# Mutating a nanobody against urease subunit gamma

The target, urease subunit gamma from Proteus hauseri: MELTPREKDKLLLFTAGLVAERRLAKGLKLNYPESVALISCAIMEGAREGKTVAQLMSEGRAVLTAEQVMEGIPEMIKDIQVECTFPDGTKLVSIHDPIV

The starting binder, a nanobody: QVQLVESGGGLVQAGGSLRLSCAASGSISRIYTMGWYRQAPGKQRELVAAIFFLGSTIYADSVKGRFTISRGNAKNTVYLQMNSLSVEDTAVYYCAADVISGDSDGTKAYRADYWGQGTQVTVSS

Modelled complex:
Amino acid sequence: MELTPREKDKLLLFTAGLVAERRLAKGLKLNYPESVALISCAIMEGAREGKTVAQLMSEGRAVLTAEQVMEGIPEMIKDIQVECTFPDGTKLVSIHDPIV
Amino acid sequence: QVQLVESGGGLVQAGGSLRLSCAASGSISRIYTMGWYRQAPGKQRELVAAIFFLGSTIYADSVKGRFTISRGNAKNTVYLQMNSLSVEDTAVYYCAADVISGDSDGTKAYRADYWGQGTQVTVSS
């Protein structure tokens, strides 16, 4: 099976998101890369489900709460940008202050 | 406003099976985590099972191997398949959304932001 570099990066990100969610389900607070990975996965999955950029920008701010992450993580993550493929092309979804 | 509506409760003989359904509606931009709690007479409400957005699940020790939580195609619906029921499973079962871990002392305690009205499950011997 032959994958492009972009396809490989997305698989790695999705795998990281799965690991992050499993840790969250066990009651662990997430660190920086886990938090970014999980939010990014939620956005990518929403895009595959046909949600609009506007919906994803709103939903991206509701994936994780401050209680679910380690101290300082909400302030460390100011923006998350996720490249998503939509029916009318590839677009960048930007989530400002995703953890409040 | 988020509304959670349970269905599928009722009376069942010990050893039997029952499937609960919960549908979420209202002004929902997302539902990340859904789950089931139960409360037996004279006892505290306890988490039974929860399912997360990417499919991770948790179960109370008392139901592992007997109960299965799953999410419907629309992701606003969850099911609880309850097999090998015993009289000790008799309780009001509540659907819940946005389940959050609330305890760090080694005891799994999970809180939820949204609750349904509950459905009675009664297991007769």

The site is largely helical, with nonpolar target residues such as Leu18, Ala25, Leu38 and Val63 among polar ones such as Glu21 and Glu59. The binder's CDR2 surrounds target Glu21 with hydrogen bonds, while CDR1 reaches target Leu38, Ala62 and Val63. Numbering is sequential along each chain and follows no antibody scheme.

All structures and binding outcomes here are computed by a prediction model, not measured. Each variant is compared with its parent, the best design so far.

1. What happens when the binder takes Arg30 to Gly, Ile58 to Val and Asp98 to Glu? The set is predicted to be neutral, so the parent stays. Position 30 trades its contacts with target Ala62 for a backbone hydrogen bond to target Lys51, the shorter Val58 only grazes target Ala25, and position 98 stays unengaged. The binder shifts, settling its Ile100 against target Ala62 and Val63, so gains may offset losses.

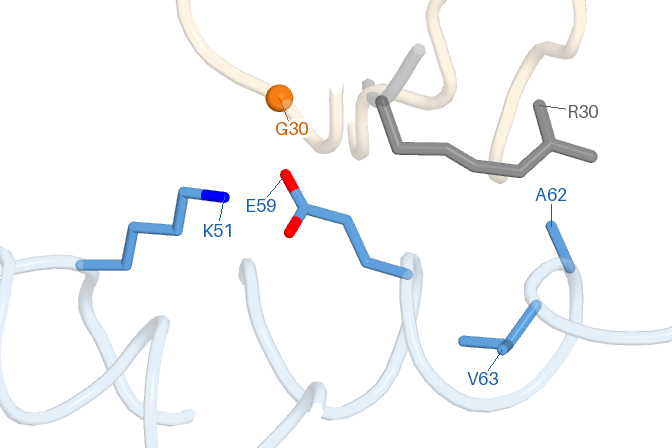
Arg30 to Gly, with the old side chain gray, the new one orange, and target Lys51, Glu59, Ala62 and Val63 blue. Here and below, any dashes link polar atoms that lie close in one sampled model; the discussion ignores those that don't recur across predictions.

2. What does a larger ring do, with Phe53 to Trp? The modelled interaction is about as strong, and the mutation is not kept. The backbone still bonds to target Glu21, but the ring no longer rests on target Ala42 and Glu45. Binder Arg30 leaves target Ala62 for a salt bridge with target Glu59, perhaps compensating.

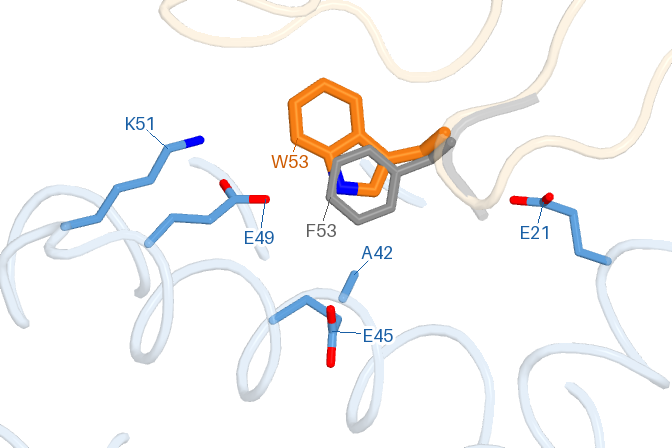
Phe53 to Trp, with target Glu21, Ala42 and Glu45.

3. How about Arg30 to Val with Phe52 to Val? This variant is far less likely to bind, by the model, and is dropped. Arg30 had bonded to target Ala62, and Phe52 had covered target Glu21, Leu24 and Ala25. Valine may be too small to replace that ring, but no reliable complex emerges, and either mutation could be responsible.

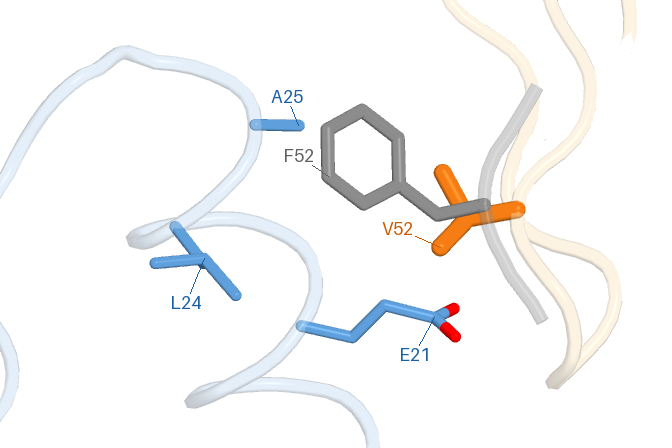
Phe52 to Val, with target Glu21, Leu24 and Ala25.

4. What follows from Arg30 to Leu and Tyr32 to Trp in CDR1? The pair is predicted to stabilize the complex, and both mutations enter the parent. Trp32 lies against target Leu38 and Val63 as tyrosine did, plausibly suiting this nonpolar patch with its broader ring. Leu30 gives up the bond to target Ala62, but as the binder shifts, its Ser29 bonds to target Lys51 and Glu59. Neither mutation can be credited alone.

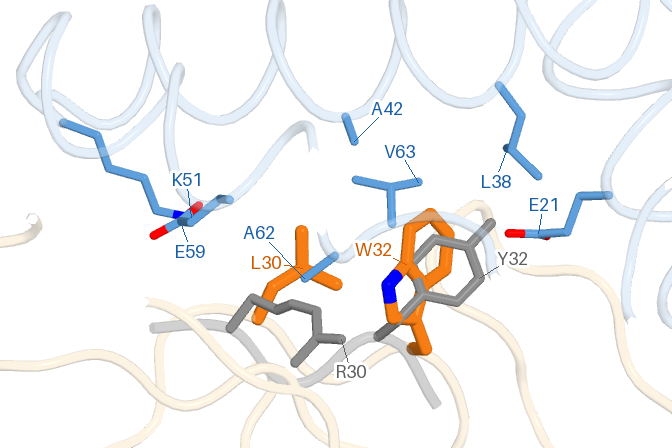
Tyr32 to Trp and Arg30 to Leu, with target Leu38, Lys51, Ala62 and Val63.

5. Does Thr107 to Gln in CDR3 matter? The predicted effect is neutral, and threonine stays. A glancing contact with target Ser58 becomes a backbone hydrogen bond, and binder Ser104 gains another to target Gln55. Such bonds may bring little because they replace bonds to water.

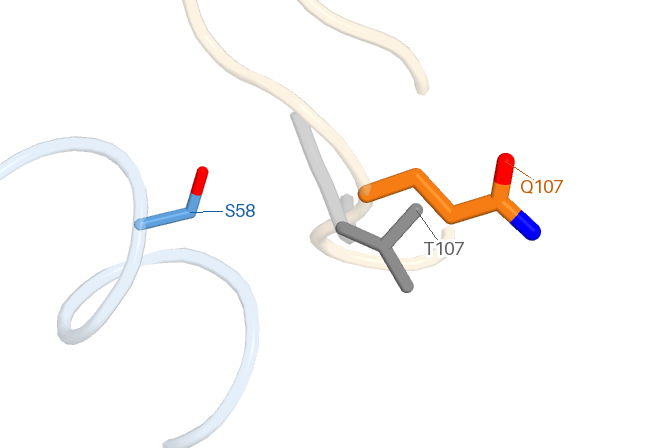
Thr107 to Gln, with target Ser58.

6. What would you expect from Ser29 to Gln, Phe52 to Leu and Phe53 to Tyr? They are predicted to be strongly deleterious and are discarded. In the parent, Ser29 bonds to target Lys51 and Glu59, while the two rings cover target Glu21, Ala25, Ala42 and Glu45. Disturbing three contact points together may be too much, though the model offers no dependable structure to inspect.

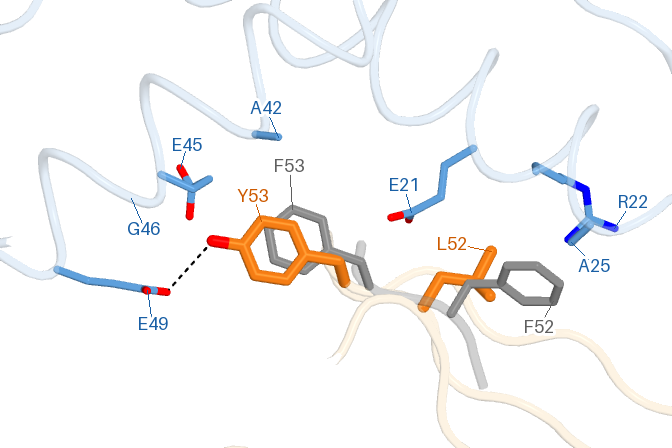
Phe53 to Tyr and Phe52 to Leu, with target Glu21, Ala25, Ala42 and Glu45.

7. And Ser56 to Thr, Asp103 to Ser and Thr107 to Ser? The modelled interaction gets stronger, making this the parent. Thr56 keeps the hydrogen bonds to target Glu21 and adds contact with target Arg22. Position 103 still has no lasting partner, and position 107 still skims target Ser58. The added methyl could help, as could shedding negative charge against an acidic site, but their effects are not separated.

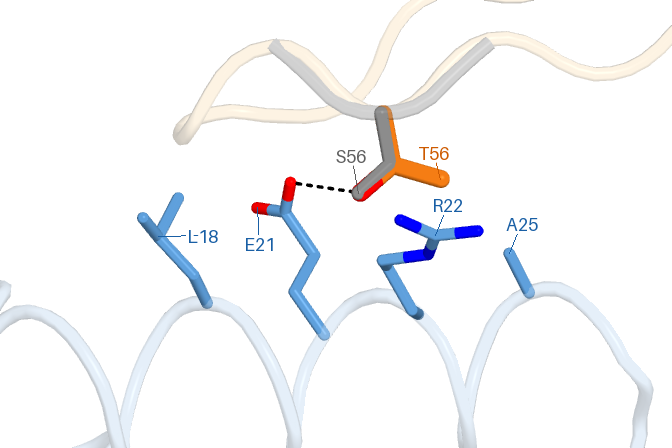
Ser56 to Thr, with target Glu21 and Arg22.

8. How does the binder take Thr33 to Ala, Phe52 to Tyr and Thr57 to Glu? The trio is predicted to destabilize the complex greatly, so the parent stands. Of the three original residues, only Phe52 has steady contacts, with target Glu21 and Ala25. The variant cannot be placed with confidence, leaving the cause open.

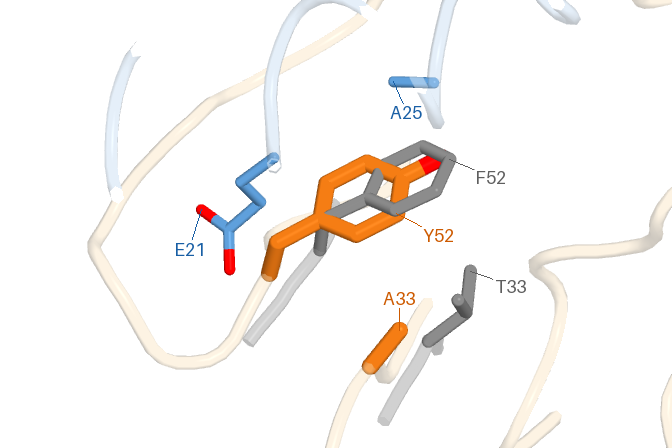
Phe52 to Tyr and Thr33 to Ala, with target Glu21 and Ala25.

9. What of Phe53 to His, Leu54 to Tyr and Ser103 to Tyr? By the model, binding becomes far less likely, and none is kept. Leu54 had nestled among target Gly17, Leu18, Glu21 and Cys41, where tyrosine may be too bulky. Histidine also offers target Ala42 a more polar ring, while Ser103 had no steady contact to lose. Without a trustworthy new structure, these explanations remain guesses.

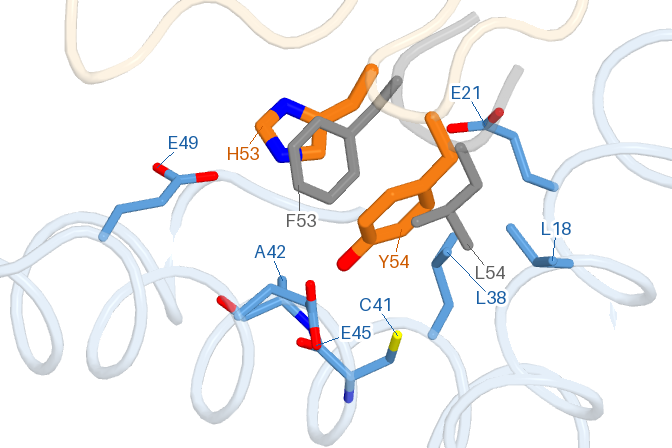
Leu54 to Tyr and Phe53 to His, with target Leu18, Glu21, Cys41 and Ala42.

10. Where do Leu30 to Ser, Thr56 to Ser and Ile58 to Val lead? The modelled interaction gets much weaker, and the parent remains. Contacts at positions 56 and 58 hold, and position 30 stays marginal, but the binder shifts. Its Ser29 loses the bonds to target Lys51 and Glu59, and its Trp32 leaves target Leu38 for target Glu59 and Ala62. This displacement of CDR1 may account for the loss.

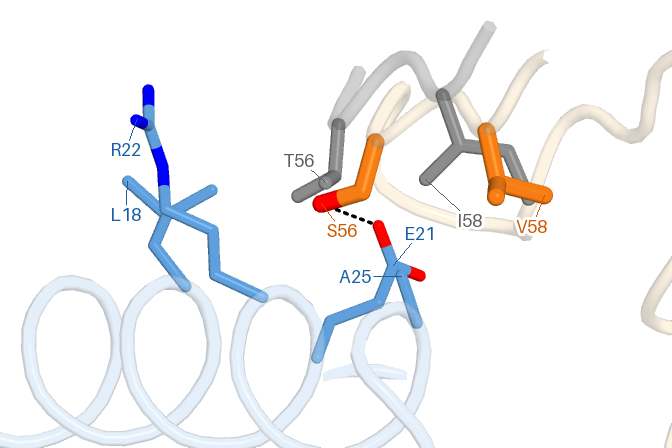
Thr56 to Ser and Ile58 to Val, with target Glu21, Arg22 and Ala25.

11. What comes of Trp32 to Tyr, Ile58 to Val and Ser107 to Thr? The combination is predicted to be deleterious and is set aside. Tyr32 only brushes target Leu38 and Val63, where tryptophan sat snugly. Since Val58 gains contact with target Ala25 and Thr107 bonds to target Ser58, the smaller ring seems the likeliest cause.

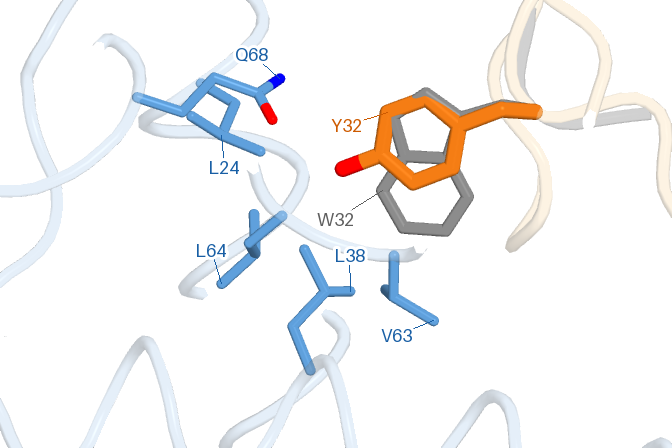
Trp32 to Tyr, with target Leu24, Leu38, Val63 and Leu64.

12. What does Phe52 to Tyr do alone? Predicted stability is essentially unchanged, and phenylalanine stays. The ring still lies on target Glu21 and Ala25, and binder Leu54 picks up target Phe14. The hydroxyl appears tolerated, suggesting that variant 8 suffered from its other mutations or from the combination.

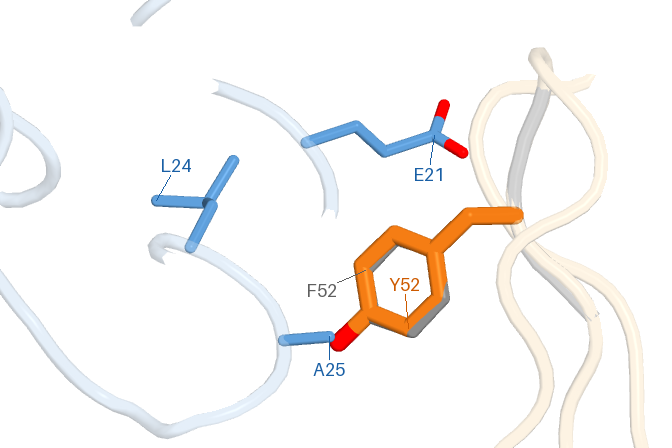
Phe52 to Tyr, with target Glu21, Leu24 and Ala25.

13. How do Leu30 to Phe, Phe52 to Ile and Arg111 to Ile fare? They are predicted to destabilize the complex severely and are dropped. No credible arrangement emerges, but isoleucine's side chain cannot reproduce Arg111's hydrogen bonds to target Gln68 and the backbone of target Val63. Position 52 also loses its ring, and the lightly engaged position 30 grows. Any of these could contribute.

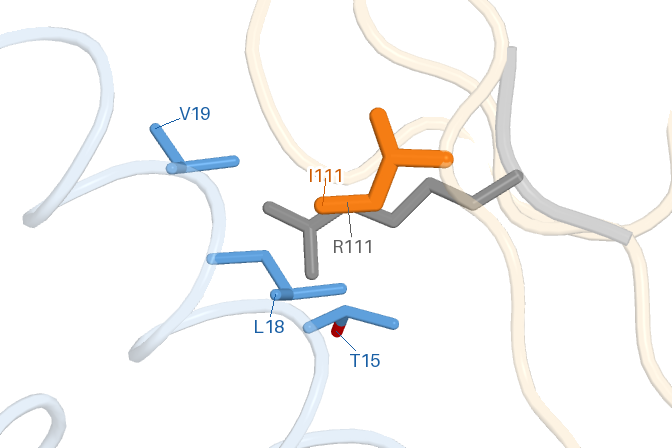
Arg111 to Ile, with the old binder laid onto the new pose, and target Thr15, Leu18 and Val19.

14. What about Thr33 to Lys in CDR1? This mutation is predicted to be beneficial and joins the parent. Neither residue touches the target steadily, so contacts do not explain the gain. Longer-range attraction to the site's glutamates is one possibility.

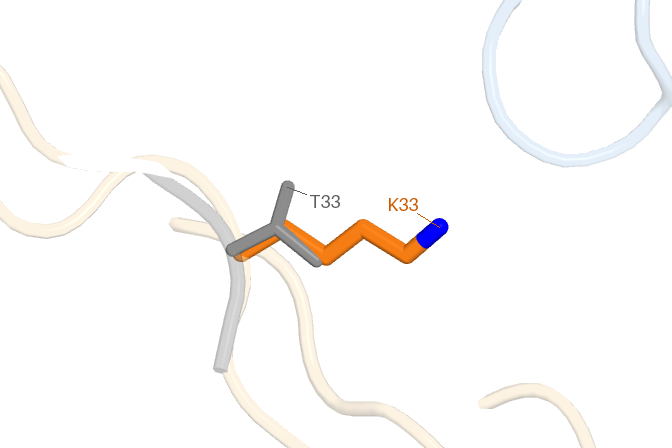
Thr33 to Lys, with no target residue near enough to draw.

15. What results from Thr56 to Ser, Gly102 to Leu and Ser107 to Thr? The modelled interaction gets slightly stronger, and all three are kept. Leu102 lies across target Gln55, Ser58 and Glu59, where glycine had no stable contact. Ser56 still holds target Glu21 and swaps packing against target Arg22 for a bond to its backbone, while Thr107 only skims target Ser58. Leucine's added surface may help, though it is not tested alone.

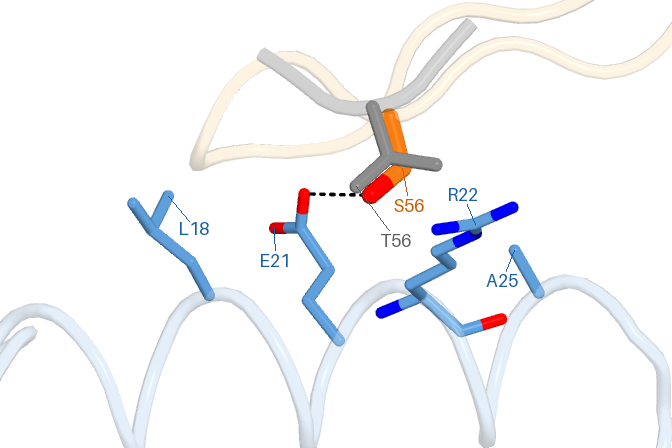
Thr56 to Ser, with target Glu21 and Arg22.

Variant 15 is the best overall and, by the model, far more likely to bind than the starting design. It carries Arg30 to Leu, Tyr32 to Trp, Thr33 to Lys, Gly102 to Leu and Asp103 to Ser.

Its sequence: QVQLVESGGGLVQAGGSLRLSCAASGSISLIWKMGWYRQAPGKQRELVAAIFFLGSTIYADSVKGRFTISRGNAKNTVYLQMNSLSVEDTAVYYCAADVISLSSDGTKAYRADYWGQGTQVTVSS

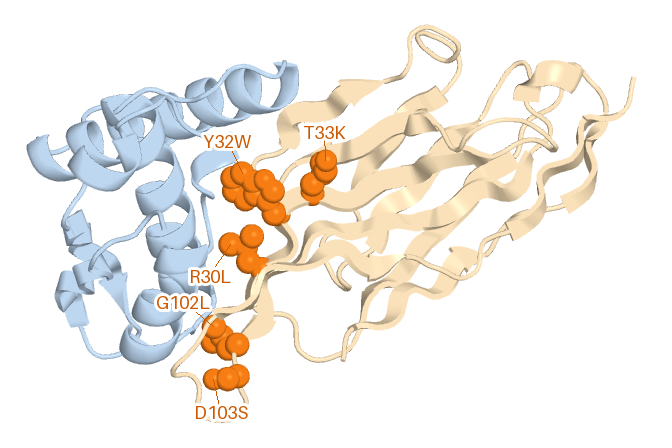
The final complex, with the target pale blue, the binder pale orange and side chains that differ from the start as orange spheres.

So what does this target want from a binder? The predictions favor a CDR2 whose backbone at positions 53 to 56 grips target Glu21, with Phe or Tyr at 52, Phe or Trp at 53, Leu at 54 and Ser or Thr at 56. In CDR1 they favor Trp32 on the nonpolar patch around target Leu38 and Val63, Ser29 bonding to target Lys51 and Glu59, Leu30 beside it, and Lys33 despite its lack of contacts. In CDR3, nonpolar Ile100 and Leu102 cover the target between Gln55 and Val63, while Arg111 supplies hydrogen bonds.

The predictions disfavor aliphatic residues at binder position 52, a bulky ring at 54, a smaller ring at 32 and the loss of Ser29's or Arg111's hydrogen bonds, although each of these warnings rests on variants with several mutations.